Designing a minibinder against a pyrroline-5-carboxylate reductase domain protein

The target is a protein containing a pyrroline-5-carboxylate reductase catalytic N-terminal domain.

Target sequence: MSFEFEIFSHSPATKPKVGVLGSGDVAKVLAAGFHKHGYPAMLSSRDPTKLAEWVSGDGAGVSAGTFAEAAEFGDVLILAVKGTAAAACLKACGAGLASKVVMDATNPIIDNAPMPPPGGIVPFFKPEGYNSLMEALQAEFADVKFVKAFNTMGNGMMIDPDWGEERGTMMICGNDADAKVMVTTMVQEVGHDVEDFGGAEVAGPLESICQLWCSRGFNMGKWMHAFRLLKKD

Starting minibinder: MAKTRRERQREKLLRILARRGGEEAREFMRMMARAVLGPGSPADDLDFDPDDPDSIDEFVDLLLDGGPDNLDQALQFFDDDDE

A model of the two together, with the target as the first chain:
């Protein structure tokens, strides 16, 4: 029995379907990237007819739909809209969102941020009463299993990044242990080491890593980088 | 429909510039050169004309000296219309 038989028997019946919420560069990279790795994937938008050119070209093999269709389609969802649009996007998902695992790739970047941001620090909004965007979303969508992931890097480094013999570290957090196991497996398959930093209360610090990642770009003109967590047992 | 990477980057820059006018567009071009080429570049001496197609092509070519991957990453933060 060949190694390919094991991969094939694992592939279409056992890989979770990925519903990607959003239609920007991050959303497209993640949808196409997981599809490349054998995940059935749907990209979504408020108006999915605008996705027709992409699905006929760079997105070949990925389906397209509304947010509600992607939420119904996906066994796991990826939230890849602007942070200011995140809650509205999740409301538009409807009943398909219930109890879903959601990879939260968003950051709480204000609309119309000054560019360049002072000091190279992209300004964040702070949701009223919360220390992070993900904590606010978790409170509003209490049964959803949010896992912060992909929010600390540019889209060009999200899928199969080439750091030579090293892997960057995807830092994750969230309250649901099984959701974090699923997300860890998926993130490792697309080329990252993964480190679980704890519950949703860690989301604020993790969102702030986006600011640090961007600051090297804005201050130094250097955007091609990743973080590596060095550990001892 | 197979636009080149440079054509896509040029189109994205033009969309960003169209939301600005005059001196604001020129200030954006200088800032973008700094964000892609870094400190110590001749970014502050740049005098590109956002209304001149040849000047736009020179600007795109200058930004590509920092590498096409580097430019793509910088551009993701300057186009609000892709959501």
């Amino acid at each position: 029995m060949s190694f390919e038989f094991e991969i094939f028997s694992h592939s279409p019946a056992t890989k979770p379907k990925v519903g990607v919420l959003g239609s920007g560069d991050v959303a497209k990279v993640l949808a196409a990237g997981f599809h490349k790795h054998g995940y059935p994937a749907m990209l979504s938008s408020r108006d999915p007819t605008k996705l027709a050119e992409w699905v006929s070209g760079d997105g070949a093999g990925v389906s397209a739909g509304t947010f509600a269709e992607a939420a119904e389609f996906g066994d796991v969802l990826i939230l890849a809209v602007k942070g200011t649009a995140a809650a509205a996007c999740l409301k538009a998902c409807g009943a398909g969102l219930a109890s879903k695992v959601v990879m939260d790739a968003t950051n709480p970047i204000i609309d119309n941020a000054p560019m360049p941001p002072p000091g190279g620090i992209v300004p964040f909004f702070k949701p009223e009463g919360y220390n992070s965007l993900m904590e606010a979303l978790q409170a509003e969508f209490a049964d959803v299993k949010f896992v912060k992931a992909f929010n600390t890097m540019g889209n060009g480094m999200m899928i199969d990044p080439d750091w030579g013999e090293e892997r960057g570290t995807m830092m994750i957090c969230g309250n649901d242990a099984d959701a974090k196991v699923m997300v860890t497996t998926m993130v490792q398959e697309v080329g990252h080491d993964v480190e679980d930093f704890g519950g949703a209360e860690v989301a604020g610090p993790l969102e702030s890593i986006c600011q640090l990642w961007c600051s090297r770009g804005f201050n130094m003109g250097k955007w091609m980088h990743a973080f590596r967590l060095l550990k001892k047992d | 429909m197979a636009k080149t990477r440079r054509e896509r980057q040029r189109e994205k820059l033009l969309r960003i510039l169209a939301r600005r006018g005059g001196e604001e567009a020129r200030e954006f071009m200088r800032m973008m050169a700094r964000a892609v080429l870094g400190p110590g570049s001749p970014a502050d001496d740049l005098d590109f004309d956002p209304d001149d197609p040849d000047s736009i092509d020179e600007f795109v070519d200058l930004l590509l000296d920092g590498g096409p991957d580097n430019l793509d990453q910088a551009l993701q933060f300057f186009d609000d219309d892709d959501e």

The site spans the target's S23 to V26, A80 to K82, the loop around M115, M153 to M158, and the stretch from C210 to W223. The 83-residue binder meets it mainly through helices 2 and 4. All structures and binding changes here are computed, not measured. Each variant is made from the current lead, initially the starting design, and compared with it.

In N70Y+D82E, written here as N70->Y + D82->E, the binder gives up an asparagine that rests on target W223 and hydrogen-bonds to the G221 and W223 backbone, and an aspartate grazing target S23. Is the predicted binder stronger or weaker? Neither; it is about equivalent, and the lead stays. The pose shifts, with Y70 against target W223 and M224 and E82 against target G24, so new packing may offset lost hydrogen bonds.

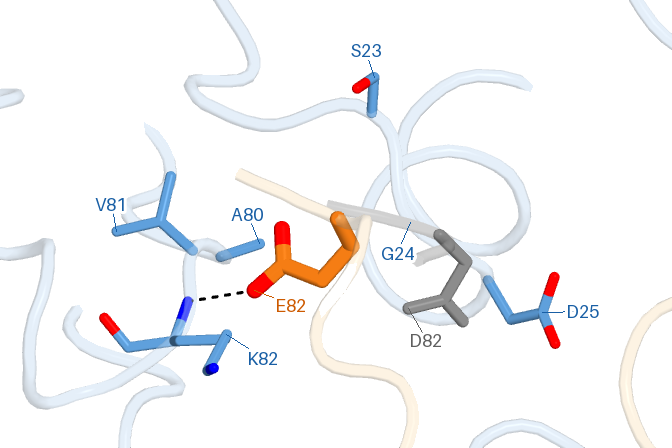
D82->E near target S23 and G24, with the old side chain gray, the new one orange and target residues blue. Throughout, dashed lines are the polar contacts of just the one model drawn; the text follows the consensus of the predictions, so the two can differ.

R20->Y + E83->N replaces a loop arginine with no steady target contact and a terminal glutamate brushing target G22 to G24, R46, V81 and K82. Does the modelled binder attach better than before? Yes, and this becomes the current lead. Y20 lightly touches target M115, while N83 has no settled partner. These contacts do not explain the gain.

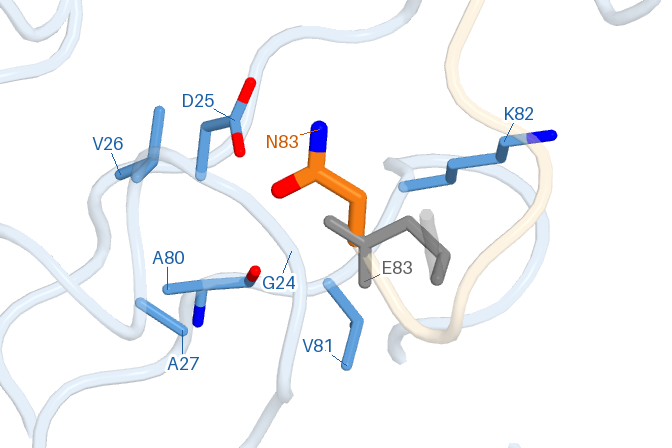
E83->N near target G24, V81 and K82.

Q73->I + D81->L changes a helix 4 glutamine lying against target M157 and W223, and a loop aspartate skimming target S23 and G24. Does this improve or worsen predicted binding? It worsens it greatly. No reliable pose emerges, so contacts cannot show which polar side chain is missed.

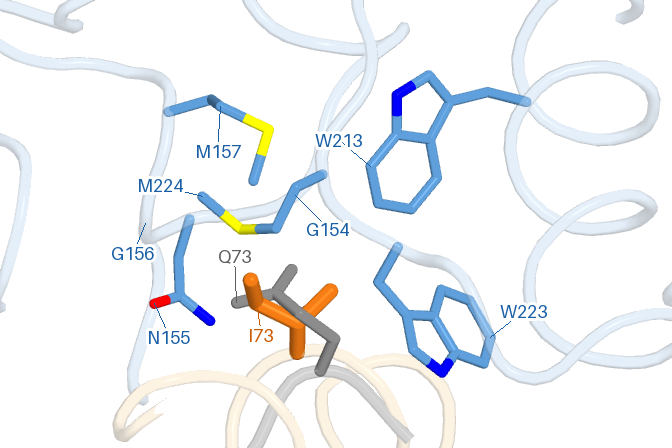
Q73->I near target N155, M157 and W223.

F77->K + D81->N alters the same aspartate and a helix 4 ring nestled against target C214, F218 and W223. Is the expected result a stronger binder or a weaker one? A far weaker one, which cannot be placed with confidence. A likely cause is the cost of putting charged lysine among nonpolar side chains.

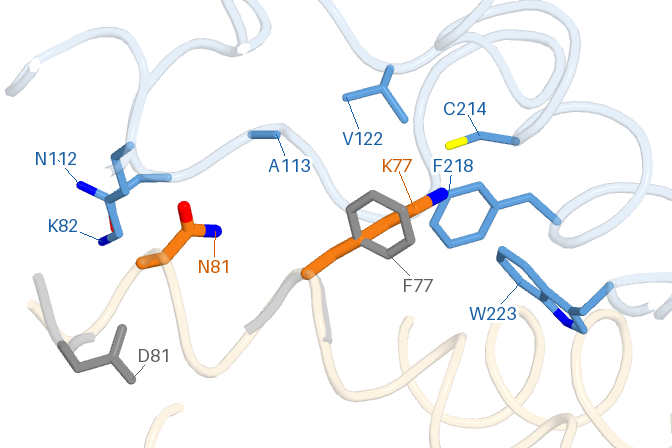
F77->K + D81->N laid onto the earlier design's pose, near target K82, C214, F218 and W223.

R34->N + D79->E replaces a helix 2 arginine grazing target F218 to G221 and a loop aspartate without a steady partner. Is the binder predicted to attach better? No, less well. N34 brushes target F218 and G221, and E79 approaches target D25, where like charges may repel.

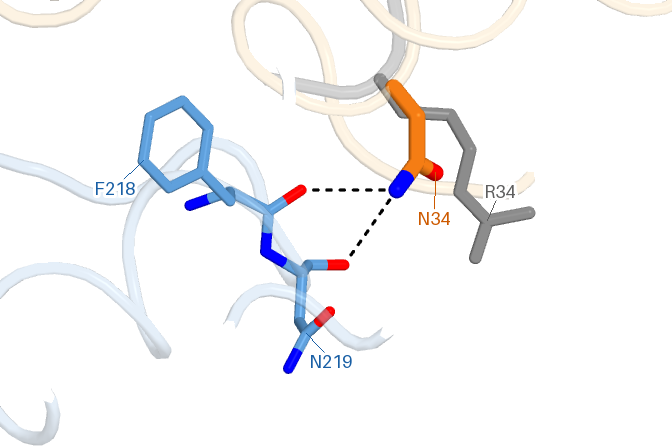
R34->N beside target F218 and N219.

R34->F + A74->V changes that arginine and a helix 4 alanine resting on target W223. Does computed binding improve or worsen? It worsens. F34 lies against target N219 and V74 still meets W223, but binder A35 loses target F218. The added bulk may disturb the fit.

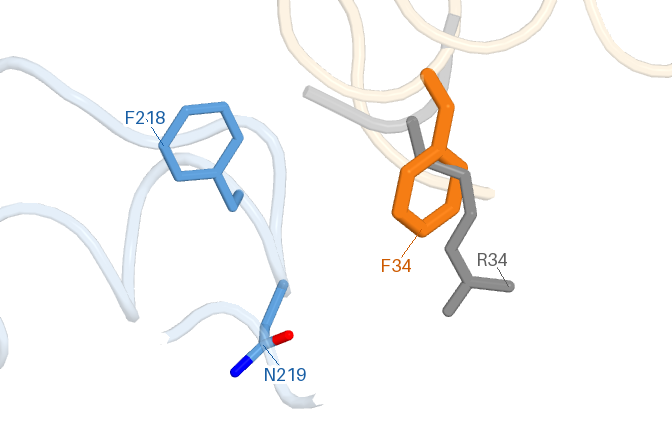
R34->F beside target F218 and N219.

D69->Q + D79->N neutralizes a helix 4 aspartate just reaching target M224, along with the unpartnered loop aspartate. Is the modelled binder stronger or weaker? Weaker. Q69 stays near target M224 and N79 grazes target K82, which leaves the loss unexplained.

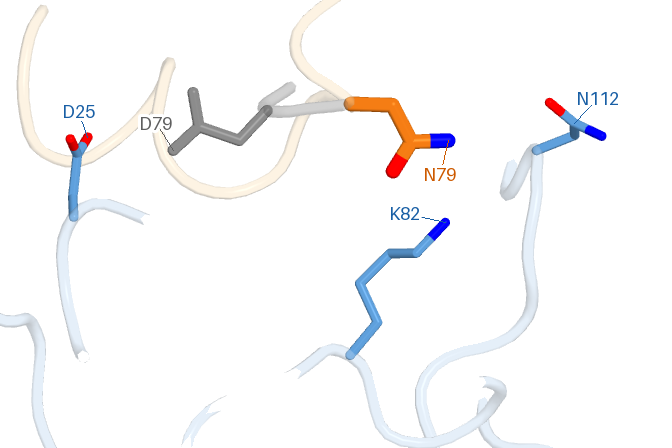
D79->N near target D25, K82 and N112.

A74->G + D82->E removes the methyl group on target W223 and lengthens an aspartate that now meets target G22, S45 and F67 and hydrogen-bonds to S23. Is attachment expected to be better? No, it is poorer. G74 hardly reaches W223, and E82 moves to a salt bridge with target R46. Lost packing, glycine's weak helix preference or the rearranged tail could be responsible.

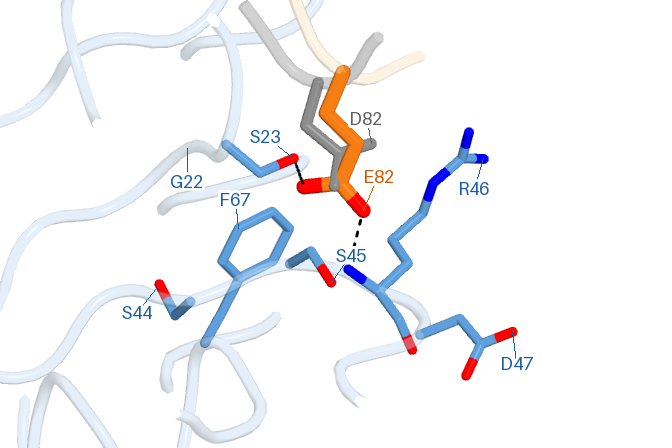
D82->E near target S23, S45, R46 and F67.

M31->F + F78->L replaces a helix 2 methionine on target P116 and a helix 4 phenylalanine on target M115. Does this improve or worsen predicted binding? It improves it, and both mutations join the current lead. F31 spans target M115, P116, P117 and F218, while L78 meets M115 and F218. Binder Y20 and F28 also settle against M115, and Y20 hydrogen-bonds to the target's A113 backbone. Together the mutations may better fill the nonpolar space between the proline-rich loop and F218.

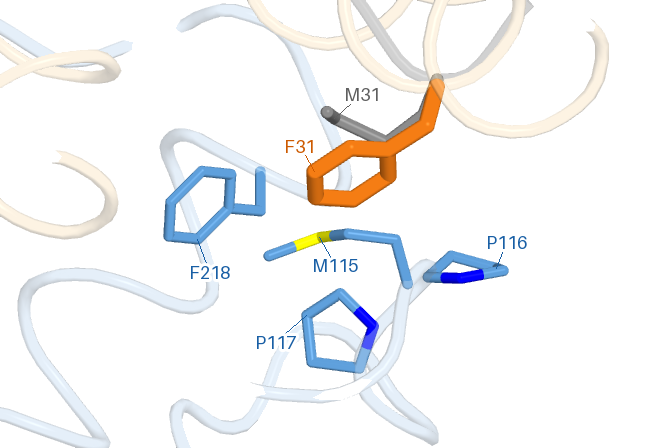
M31->F among target M115, P116, P117 and F218.

G38->A + D80->E changes a loop glycine skimming target M220 and G221, and a loop aspartate that hydrogen-bonds to the target's N112 backbone close to the like charge of D111. Is the predicted binder stronger or weaker? Much weaker. A38 only brushes target M220 and E80 target K82, while binder F77 loses target F218. The loop may need glycine's flexibility, or the longer acid may fit poorly.

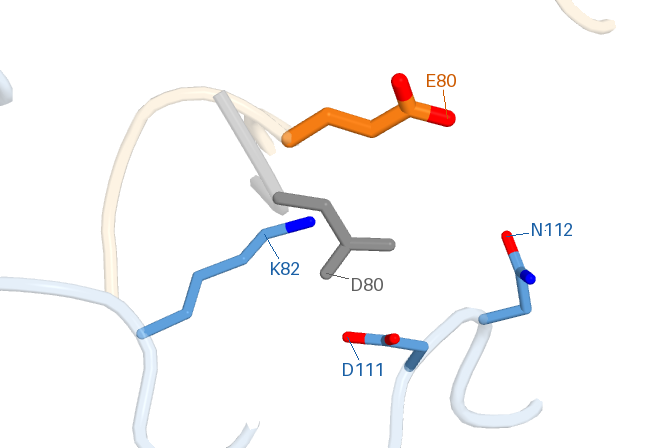
D80->E near target K82, D111 and N112.

E27->A + D80->P replaces that aspartate and a helix 2 glutamate grazing target M115 and P116. Does the modelled binder attach better? Yes, and it becomes the current lead. A27 rests on target M115 and P80 on target D111, and binder Q76 gains a hydrogen bond to the target's M153 backbone. Removing charge beside a nonpolar patch and an acid plausibly helps, and proline may steady the tail.

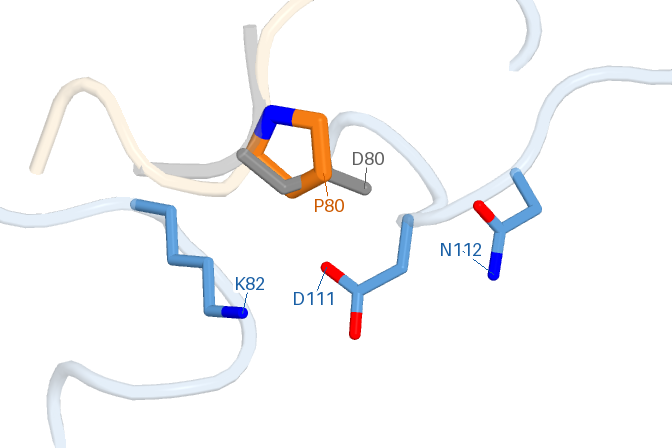
D80->P near target K82, D111 and N112.

K12->R + Q76->S changes a helix 1 lysine salt-bridged to target D25 and a helix 4 glutamine. That glutamine lies on target V26 and G154 and hydrogen-bonds to N155 and the M153 and N155 backbone. Does computed binding improve or worsen? It worsens sharply. R12 keeps the salt bridge, but S76 retains only a bond to N155, suggesting that serine is too short to reach the backbone.

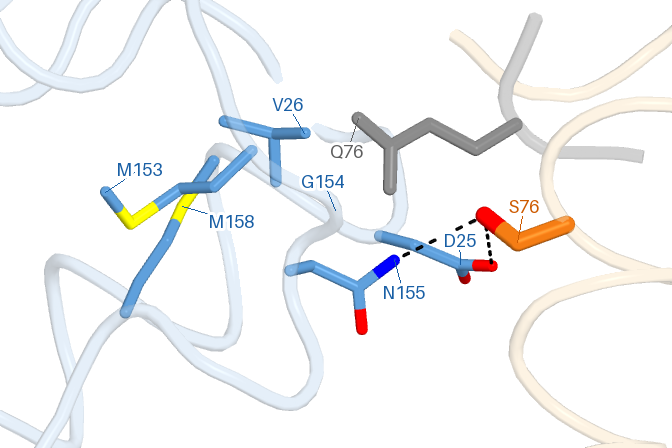
Q76->S near target V26, M153, G154 and N155.

R34->K + F77->I alters the arginine grazing target F218 to G221 and the ring now enclosed by target I109, G154, C210, W213, C214, F218 and W223. Should we expect a stronger binder or a weaker one? The prediction is far weaker. The pose shifts, K34 has no steady contact, and I77 loses target I109, G154 and C210. Isoleucine probably cannot fill the pocket as deeply.

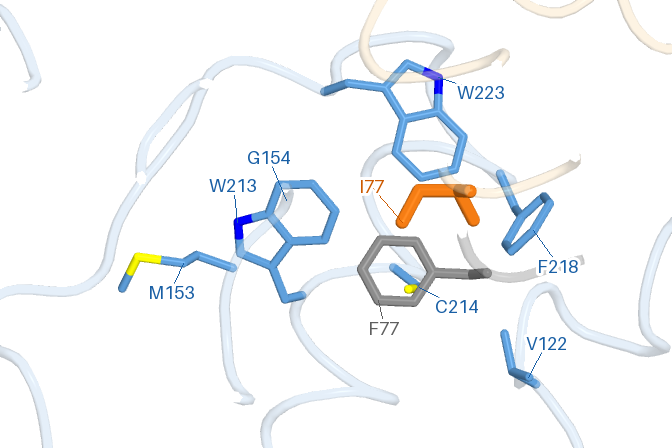
F77->I among target W213, C214, F218 and W223.

A2->P + Q73->M replaces an alanine near the chain's start, brushing target E53, and the glutamine that now lies on target G154, M157 and W223 and bonds to the N155 and G156 backbone. Is predicted attachment better? No, it is much worse. P2 has no steady partner, and M73 meets target G154, W213 and W223 without those hydrogen bonds, a likely source of the loss.

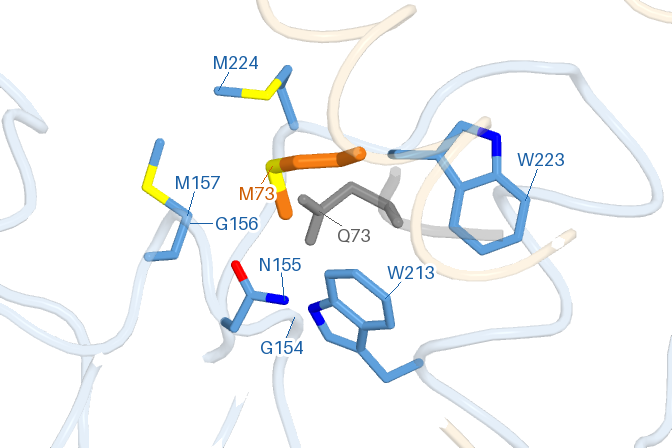
Q73->M near target N155, G156, W213 and W223.

R19->Q + R34->K changes a helix 1 arginine just reaching target N112 and the helix 2 arginine near target F218 to G221. Does modelled binding improve or worsen? It worsens. Q19 still grazes N112 and K34 lies on target N219, while the binder's tail loses packing on target D111 and G24. No local cause is clear, but the milder loss suggests that F77->I contributes heavily when paired with R34->K.

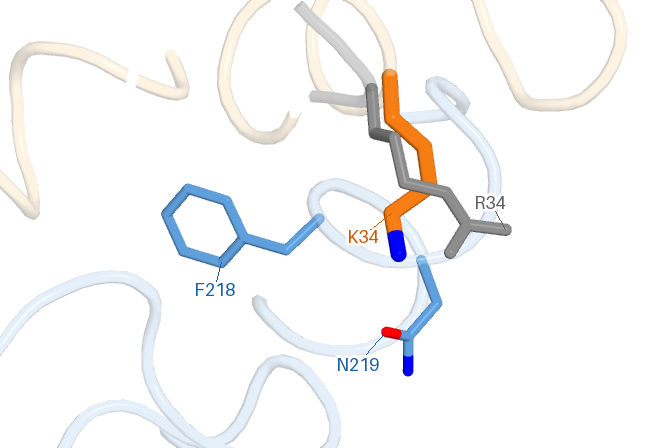
R34->K beside target F218 and N219.

Q73->M + Q76->S replaces both glutamines that bond to the target backbone between M153 and G156. Is the computed binder stronger or weaker? Far weaker. M73 packs broadly, including on target M157, W213 and W223, and S76 keeps only a bond to target N155. Extra nonpolar contact apparently cannot replace the backbone hydrogen bonds.

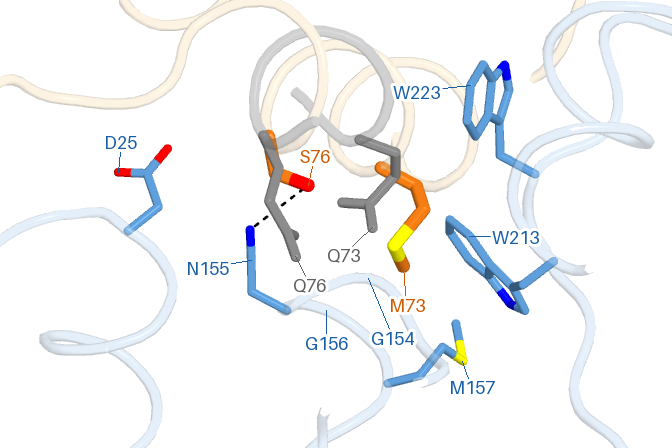
Q73->M + Q76->S near target G154, N155, G156 and W223.

F28->Q + Q76->N removes a helix 2 ring from target M115 and shortens the glutamine bonded to target M153 and N155. Is the binder expected to attach better? No, far less well. Q28 hydrogen-bonds to the M115 backbone, while N76 merely brushes target D25 and N155. The shorter amide seems to lack the reach, and losing the ring may add to the cost.

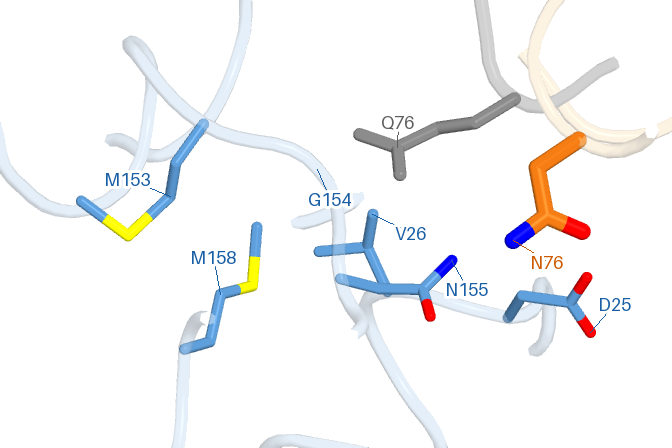
Q76->N near target D25, M153 and N155.

Q73->F + N83->V replaces the glutamine bonded to the target's N155 and G156 backbone and the terminal asparagine, now resting on target V81. Does predicted binding improve or worsen? It worsens greatly, leaving no dependable pose to inspect. A phenyl ring cannot make glutamine's hydrogen bonds, which may explain this as well as the other nonpolar replacements at 73.

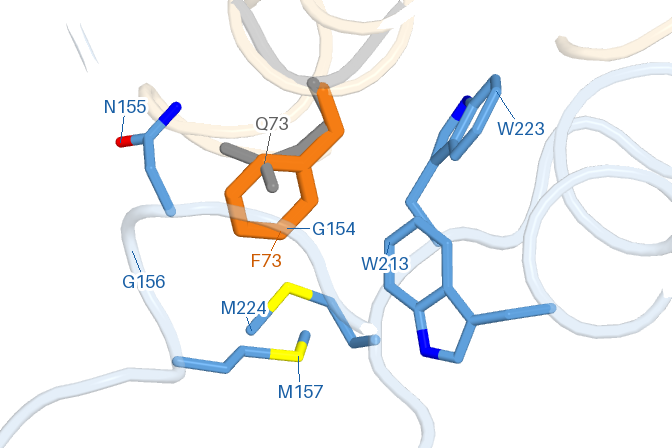
Q73->F near target N155, G156, M157 and W223.

The best design overall carries R20->Y + E27->A + M31->F + F78->L + D80->P + E83->N. It is predicted to bind far better than the start, with a confidently modelled interface.

Final sequence: MAKTRRERQREKLLRILARYGGEEARAFMRFMARAVLGPGSPADDLDFDPDDPDSIDEFVDLLLDGGPDNLDQALQFLDPDDN

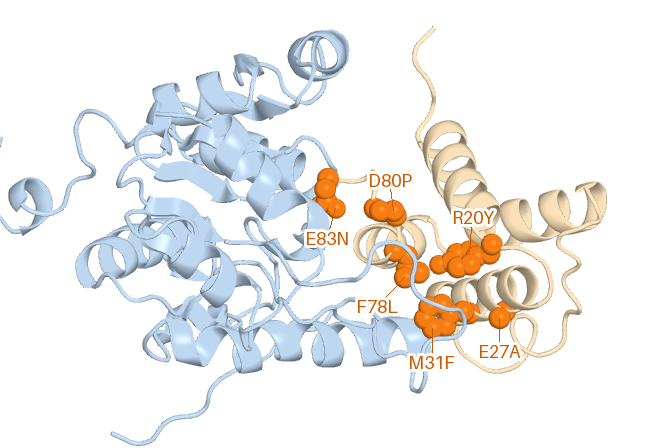
The final complex, with the target pale blue, the binder pale orange and side chains that differ from the start as orange spheres.

The predictions favor a binder anchored by helix 4, with F77 in the pocket lined by target W213, C214, F218 and W223, and with Q73 and Q76 bonding to the target backbone from M153 to G156. Alanine suits binder position 74, against target W223. Around target M115 and F218, they favor a largely nonpolar cluster of binder Y20, A27, F28, F31 and L78. At the edges, the best design has P80 beside target D111 and keeps K12 paired with target D25.

The predictions disfavor nonpolar residues at binder position 73, shorter ones at 76, and lysine or isoleucine at 77. Variants replacing binder R34 or G38 also fare worse. Because the mutations come in pairs, each single-position preference is an inference, but the favored pattern is close nonpolar packing that leaves the glutamines' backbone hydrogen bonds intact.